# Fitting a nanobody to the exposed strands of a CheW-like domain

An exposed β-strand poses a mixed chemical problem: its backbone offers hydrogen bonds, while its side chains can place nonpolar surface directly beside charges that are costly to strip of water. The site studied here, on a CheW-like domain-containing protein from Natronoarchaeaceae, set valines and isoleucines among arginines and acidic residues. The binder was a nanobody, numbered sequentially along its chain. All structures and effects on binding were computed predictions, and none was measured.

Target sequence: MSTELPEKLLELDDEEAGDRDPDPQEEDEETEERERFVVFRIGADRYAVDVESVRSVVEVGEYTRVPRSSDAIDGVMDLRGDITAIIDPRVYLPVGESVSSDLEDQRVLVFDRSSDRQGAGIRVDRVTGVESIPVSRIYRRPAPEAGVDDAALAHELVRAVISDPSDDTRISLLDVEGLVAVAGDA

Starting nanobody: QGQLVESGGGLVQPGGSLRLSCADAGSVFHLLTMAWYRQAPGKERELVARINMYGDTNYADFVKGRFTISRDNAKSTLYLQMNSLKPEDTAMYYCARQELLFGEPQLYWGQGTRVTVSA

Here is the predicted structure of the unmutated complex.
């Protein structure tokens, strides 16, 4: 294996790589449709939203309290002139027990909403990054082989579950508009 | 699906400076970890600098102090300011964005821009 001098061979292949025929291995993986998500934690649980629904991720700043707002609204933040309501999703989501999170890791995911609407965001315990997930791993219905049972999809704000059958990774895909709507109704 | 387009490479004398740019045509630049890599002839690509969505940076030991990575999220553009260039910095420089697949890093590359440092 190391005797192939693969880097030497790769250099030669690169020089002639105008020939794009390495595609014999590209196969199913590269052709499968993927969707991209921002993945984050609330407590011990992992959640996702479509990347297109997120305008920005910012540090938790000082809130201005809003009198008579629901318990789910931490307050509002002025994000460069955009007054953004900050929702505590723990009010609506089943939170397993507290995983002590460093408060410095908390972030606000600011949602991309039309300019005529109140700005809104959610406070999360940590953003882990952007995932590019094959659509075959996004389960909108129970799939026992993937560890996705009825309970995993029971919550009204969970649209789907992202699961890797090779380990116990599970991520709940949230209904952003539903979440903002329930917070505004209070 | 974003396409990464690098620019700003060229020929420069030792001790000179260059500023590389990388435009990301994709939709979510502000959420991504971005990086510069380089590849000299006959060598593997190696990390030069990385910057996450929060602005935290990490530099390879060989470039600390001479190079500065930065980003402009409004323009969806990544930068690398390179100062005090040395002949050993001669390489093809690649912009990369990092996405995850179940936690495993996946890198997506631009076409590269050539930097040549010679007297």
């Amino acid at each position: 294996m190391s005797t192939e001098l693969p880097e030497k061979l790769l250099e030669l292949d690169d020089e002639e790589a105008g020939d794009r025929d390495p595609d014999p291995q590209e196969e199913d993986e590269e052709t499968e449709e993927r969707e991209r998500f921002v993945v984050f934690r609330i407590g011990a649980d992992r959640y996702a939203v479509d990347v297109e629904s997120v305008r920005s991720v910012v540090e938790v700043g000082e809130y201005t309290r809003v009198p008579r707002s629901s318990d789910a609204i931490d307050g509002v933040m002025d994000l460069r002139g955009d007054i953004t309501a900050i929702i505590d999703p723990r009010v609506y989501l089943p939170v397993g027990e507290s995983v002590s999170s460093d408060l410095e890791d908390q972030r606000v995911l600011v949602f991309d909403r039309s300019s005529d609407r109140q700005g809104a965001g959610i406070r999360v315990d940590r953003v882990t990054g952007v995932e590019s997930i094959p659509v075959s791993r996004i389960y909108r219905r129970p799939a026992p082989e993937a560890g996705v049972d009825d309970a995993a999809l029971a919550h009204e704000l969970v649209r789907a579950v992202i699961s890797d059958p090779s380990d116990d990774t599970r991520i709940s895909l949230l209904d952003v508009e539903g979440l903002v709507a329930v917070a505004g109704d209070a | 699906q974003g396409q990464l387009v690098e620019s700003g490479g060229g020929l420069v004398q030792p001790g000179g400076s260059l500023r590389l740019s990388c435009a990301d045509a994709g939709s979510v630049f502000h959420l991504l970890t971005m990086a510069w890599y380089r590849q000299a002839p006959g060598k593997e690509r190696e990390l030069v600098a990385r910057i996450n969505m929060y602005g935290d940076t990490n530099y390879a030991d060989f470039v600390k102090g001479r190079f500065t990575i930065s980003r402009d999220n409004a323009k969806s553009t990544l930068y690398l300011q390179m100062n005090s260039l040395k002949p050993e910095d001669t390489a093809m420089y690649y912009c990369a964005r990092q996405e995850l697949l179940f936690g495993e890093p996946q890198l997506y590359w631009g076409q590269g821009t050539r930097v040549t440092v010679s007297a």

In the starting model, binding loops CDR1 and CDR2 lay mainly against target valines. In CDR3, L100 formed backbone hydrogen bonds with target V130 and S132, while F102 nestled among target residues including I133, R137 and I162.

## L100->R

The binder was altered by L100->R, and its predicted grip loosened. Arginine kept leucine's backbone bonds to target V130 and S132 and its packing against E131, but gained no salt bridge to that glutamate. The pose shifted, yet the contacts did not explain the loss.

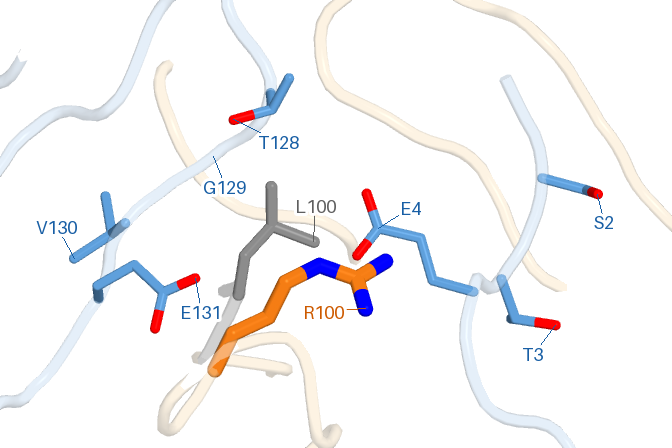
L100->R beside target V130 and E131, with the old side chain gray, the new one orange and target residues blue. Only one of the repeated predictions is pictured each time, with dashes for its possible hydrogen bonds; the text counts only contacts that most of the models share.

## Y54->L

The sequence containing Y54->L was predicted to bind more tightly and became the current lead. In CDR2, tyrosine had rested against target R107 and V127; leucine kept R107 and exchanged V127 for V57. Binder E99 also reached target S132. The smaller aliphatic side chain may have let the nanobody settle more favorably.

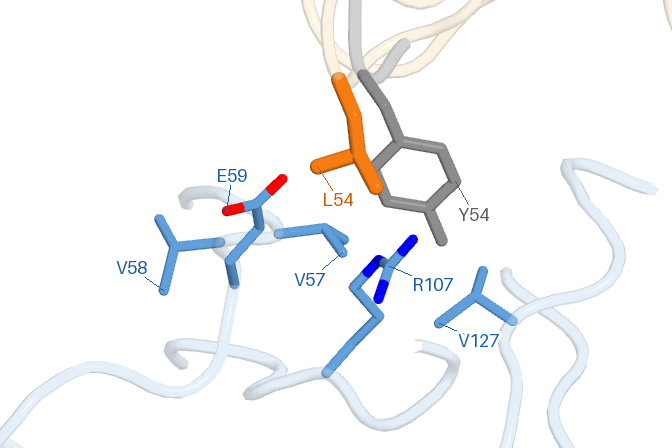
Y54->L with target V57, R107 and V127.

## V28->A + H30->Q + E99->L

According to the prediction, V28->A + H30->Q + E99->L made the binder better at holding the target, and all three mutations were carried forward. In CDR1, A28 still touched target V51, and Q30 preserved the hydrogen bond to the target R55 backbone. In CDR3, position 99 gave up a salt bridge with target R36 and instead packed against R36 and V130 as well as S132. Binder S27 gained hydrogen bonding to target R36, and binder L31 reached target V51. Nonpolar packing plausibly outweighed the ion pair, although no mutation was tested alone.

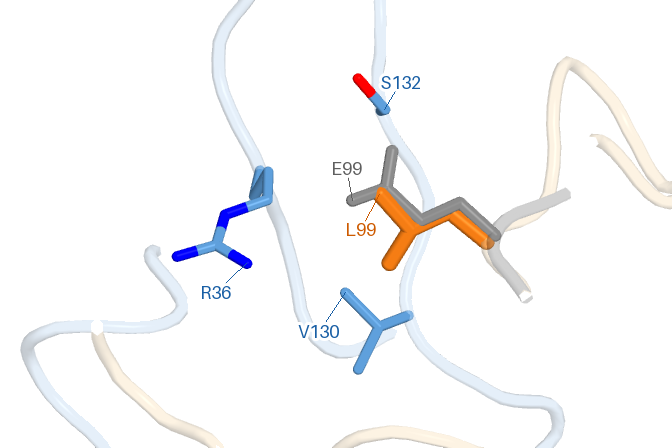
E99->L with target R36, V130 and S132, the old binder superimposed on the new pose.

## M34->V + L100->Q + L107->D

For M34->V + L100->Q + L107->D, the model expected binding to fall sharply, and it could not place the mutant reliably. Of the original residues, only L100 had engaged the target steadily, along V130 to S132. Glutamine may have disturbed that pairing, though the other mutations could have altered the loops themselves.

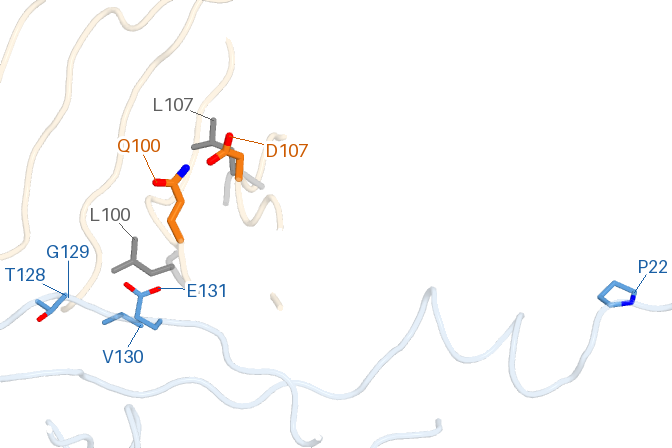
L100->Q + L107->D with target P22, V130 and E131.

## E104->W + P105->M + L107->D

CDR3 was altered by E104->W + P105->M + L107->D, which greatly loosened the predicted grip. None of these positions held a stable target contact before or after, but the pose moved and binder L101 lost target P134. An indirect effect on loop shape, perhaps from removing the rigid proline, was possible.

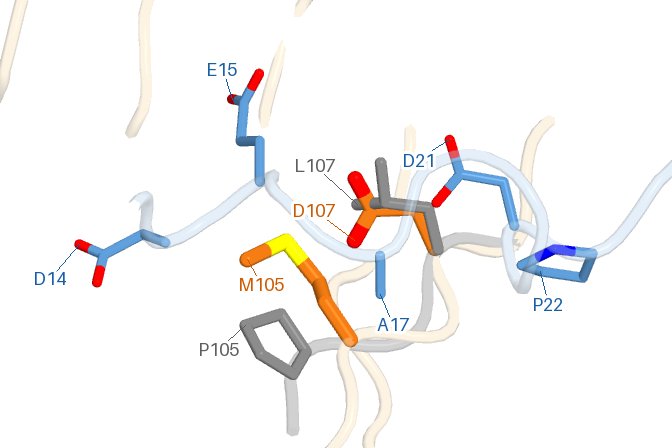
P105->M + L107->D with target D14, E15, D21 and P22, the old binder superimposed on the new pose.

## A28->D + T57->Q + G103->Y

The mutant containing A28->D + T57->Q + G103->Y was predicted to bind far more loosely. D28 added a salt bridge to target R36, Y103 added packing and hydrogen bonding with target R46, and position 57 remained unengaged. However, binder S27 lost its bonds to target R36, binder L99 left target S132, and binder R97 approached the like charge of R36. These costs may have exceeded the gains.

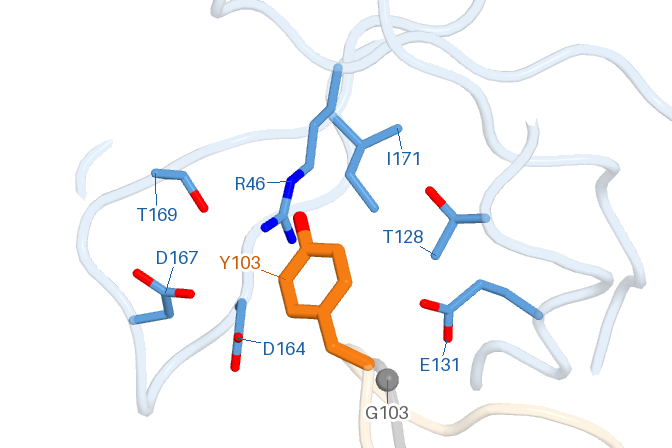
G103->Y with target R46, E131 and D164.

## Q30->R + M53->L + L100->G

In the prediction, Q30->R + M53->L + L100->G left the binder much worse at holding the target, with no dependable bound arrangement. Q30 had bonded to the target R55 backbone, M53 had covered target V57 and V127, and L100 had paired with the target strand. Charge repulsion near R55 or glycine's flexibility could have contributed.

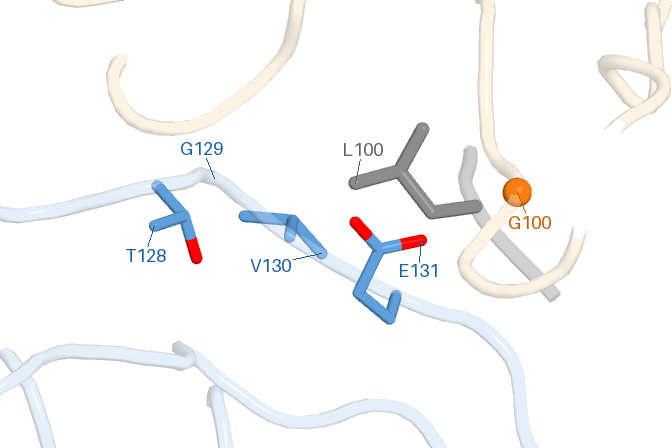
L100->G beside target T128 to E131.

## L31->Q + P105->Y + L107->V

For L31->Q + P105->Y + L107->V, binding was expected to drop steeply, and the binder's placement became uncertain. L31 had lain against target V51, V54 and S56, whereas the other two residues lacked steady contacts. A polar amide probably suited that largely nonpolar patch poorly, but its effect was not isolated.

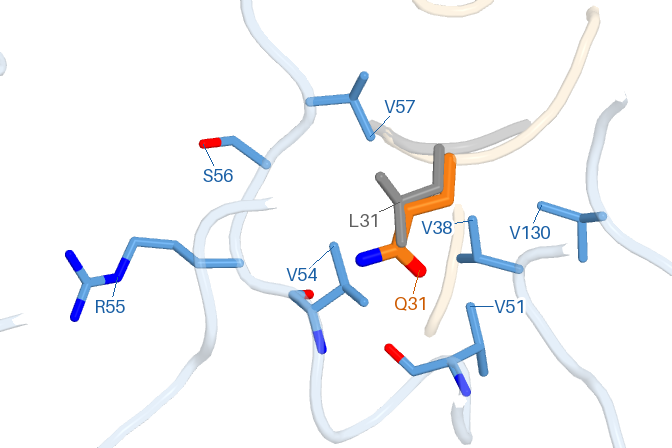
L31->Q with target V51, V54 and S56, the mutant overlaid on the earlier pose.

## L31->Y + F102->M + P105->N

Introducing L31->Y + F102->M + P105->N greatly weakened the modelled grip, and no credible complex emerged. Tyrosine may have crowded the space L31 had occupied by target V51 and V54, while methionine removed the ring that had rested on target I133 and I162. Neither effect could be separated from the loss of proline.

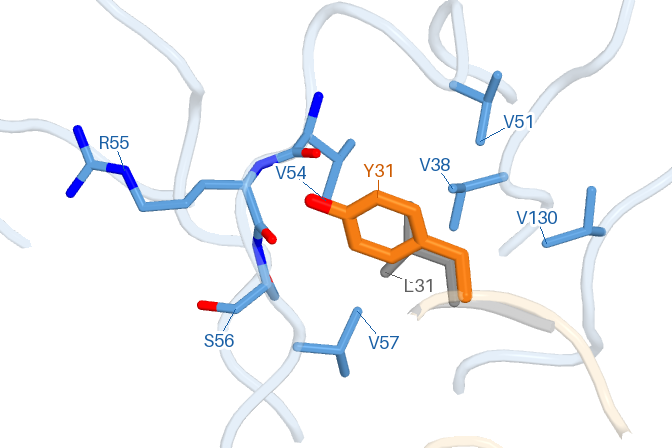
L31->Y with target V51, V54 and S56, the mutant overlaid on the earlier pose.

## L101->N

The sequence containing L101->N bound with about the same predicted tightness, so the current lead stood. This CDR3 position traded packing against target I133 and P134 for a hydrogen bond to target R34, apparently an even exchange.

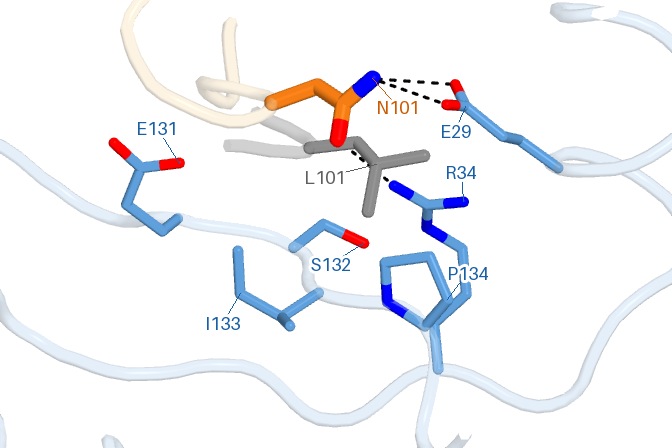
L101->N with target R34, I133 and P134.

## A28->S + L101->N + Q106->L

According to the prediction, A28->S + L101->N + Q106->L improved the binder's hold, and this mutant became the current lead. The contacts offered little explanation. Packing at positions 28 and 101 gave way to glancing contact, S28 with target V51 and E52 and N101 around target R34 and P134, while binder L31 lost target V51. Position 106, previously unengaged, now brushed target R34 and S132. Since L101->N alone had been neutral, the gain presumably involved one or both of the other mutations.

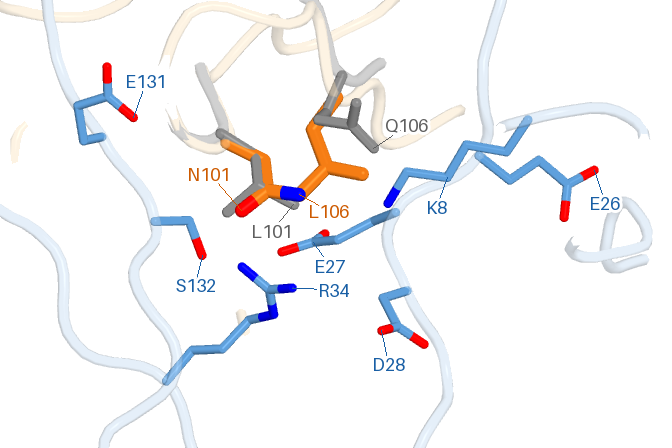
L101->N + Q106->L with target R34, E131 and S132.

## L100->N

For L100->N, the model expected binding to fall. The backbone bonds to target V130 and S132 survived, and binder L107 picked up target P22, but packing against target E131 disappeared. Because arginine had kept that packing and also fared worse, leucine's shape or nonpolar character seemed to matter beyond the contact itself.

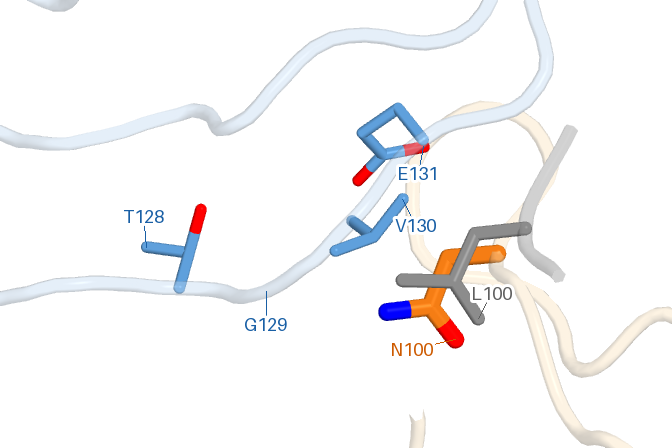
L100->N beside target T128 to E131.

## S27->A + S28->D + P105->N

The binder was altered by S27->A + S28->D + P105->N, and its computed grip slackened. A27 grazed target R36 as serine had, D28 sat more firmly against target V51, and position 105 still had no steady partner. These contacts did not account for the decline.

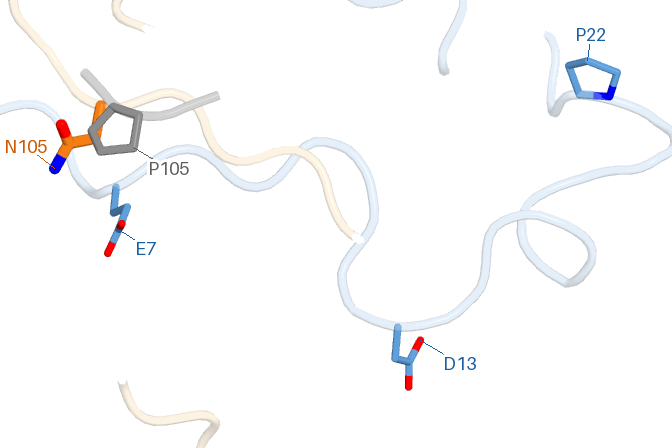
P105->N with target E7, D13 and P22.

## E104->T

The mutant containing E104->T was predicted to bind about as tightly as the current lead and was not retained. Glutamate had only skimmed target L12, and threonine made no lasting contact, suggesting that this CDR3 charge contributed little.

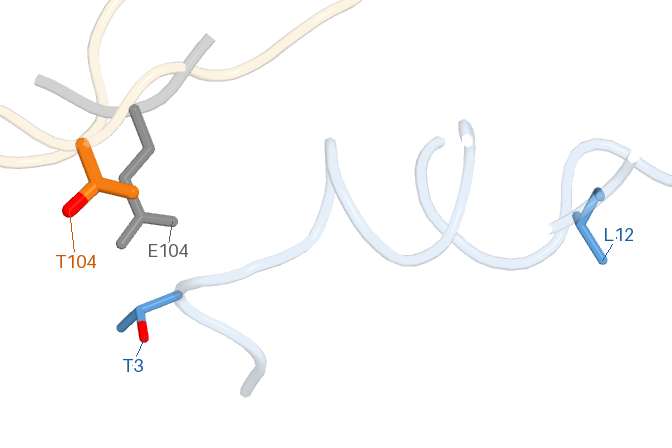
E104->T with target T3 and L12.

## M53->N + F102->I + L106->G

By the prediction, M53->N + F102->I + L106->G made the binder far worse at holding the target, leaving its position unresolved. M53 had packed against target V57 and V127, F102 had occupied the patch around target I133 and I162, and L106 had made only marginal contact. Removing nonpolar surface from CDR2 and CDR3 together was a likely cause.

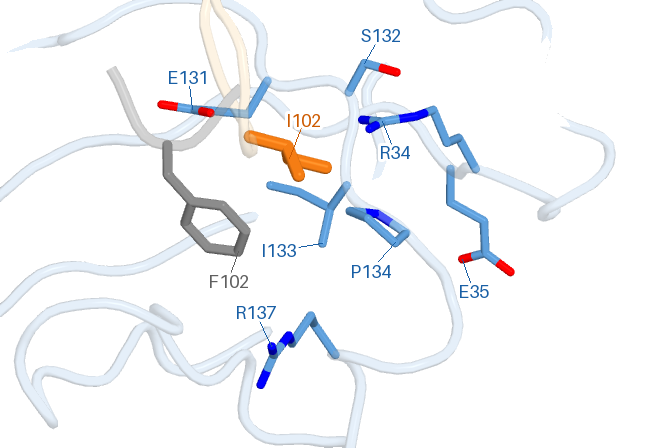
F102->I with target I133, P134 and R137, the mutant overlaid on the earlier pose.

## S28->L + F102->M + L107->F

For S28->L + F102->M + L107->F, expected binding fell sharply. L28 packed against target V51, which serine had only grazed, and position 107 lost a faint contact with target Q25. M102 retained target E131, I133 and I162 and reached T169, but lost R137, S163 and D164. Binder L99 also left target S132. Methionine seemed an incomplete substitute for the broad aromatic ring, though the other mutations may have shared responsibility.

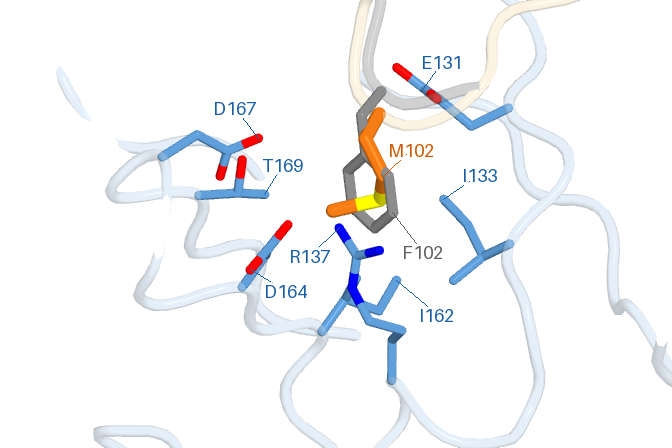
F102->M with target I133, R137, I162 and T169.

## S27->G

The binder was altered by S27->G, which kept its predicted grip about as it was, and the mutation was not adopted. A marginal contact with target R36 became a backbone hydrogen bond, and binder S28 settled against target V51, without evident net benefit.

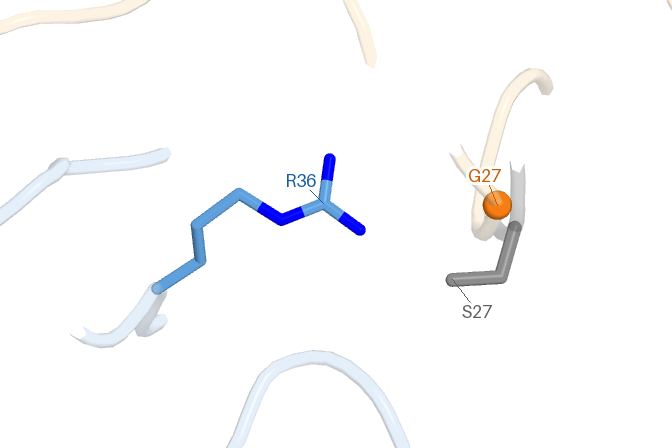
S27->G with target R36.

## The resulting design and what the target favored

The best design carried V28->S + H30->Q + Y54->L + E99->L + L101->N + Q106->L. It was predicted to bind far better than the starting nanobody, through a confidently modelled interface.

Final nanobody: QGQLVESGGGLVQPGGSLRLSCADAGSSFQLLTMAWYRQAPGKERELVARINMLGDTNYADFVKGRFTISRDNAKSTLYLQMNSLKPEDTAMYYCARQLLNFGEPLLYWGQGTRVTVSA

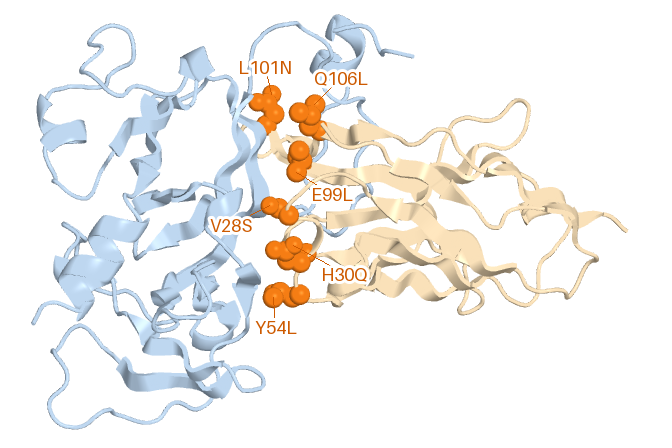
The final complex, with the target pale blue, the binder pale orange and side chains that differ from the start as orange spheres.

The predictions favored a CDR3 that paired its backbone with target V130 to S132 and surrounded that pairing with nonpolar side chains. Binder L99 covered target R36, V130 and S132, leucine outperformed both single replacements at position 100, and the ring of F102 lay among target I133, R137 and I162 to D164. The backbones of binder F102 and G103 bonded to target E131.

In the other loops, the favored side chains were mostly aliphatic: L31 against target V54 and S56, L32 against V130, M53 against V57 and V127, and leucine in preference to tyrosine at position 54, against R107. Binder Q30 supplied a hydrogen bond to the target R55 backbone. At the margin, binder Q1 and Y108 met target E27, and W109 met target P24. Binder positions 27, 101 and 104 each tolerated the single substitution tried.

The predictions argued most directly against a charged or polar residue at binder position 100. Evidence from combined mutations alone also discouraged replacing binder L31, M53, F102, P105 or L107, or placing aspartate at position 28. Overall, they favored close nonpolar packing around backbone hydrogen bonds, while an added salt bridge or hydrogen bond was no assurance of stronger predicted binding.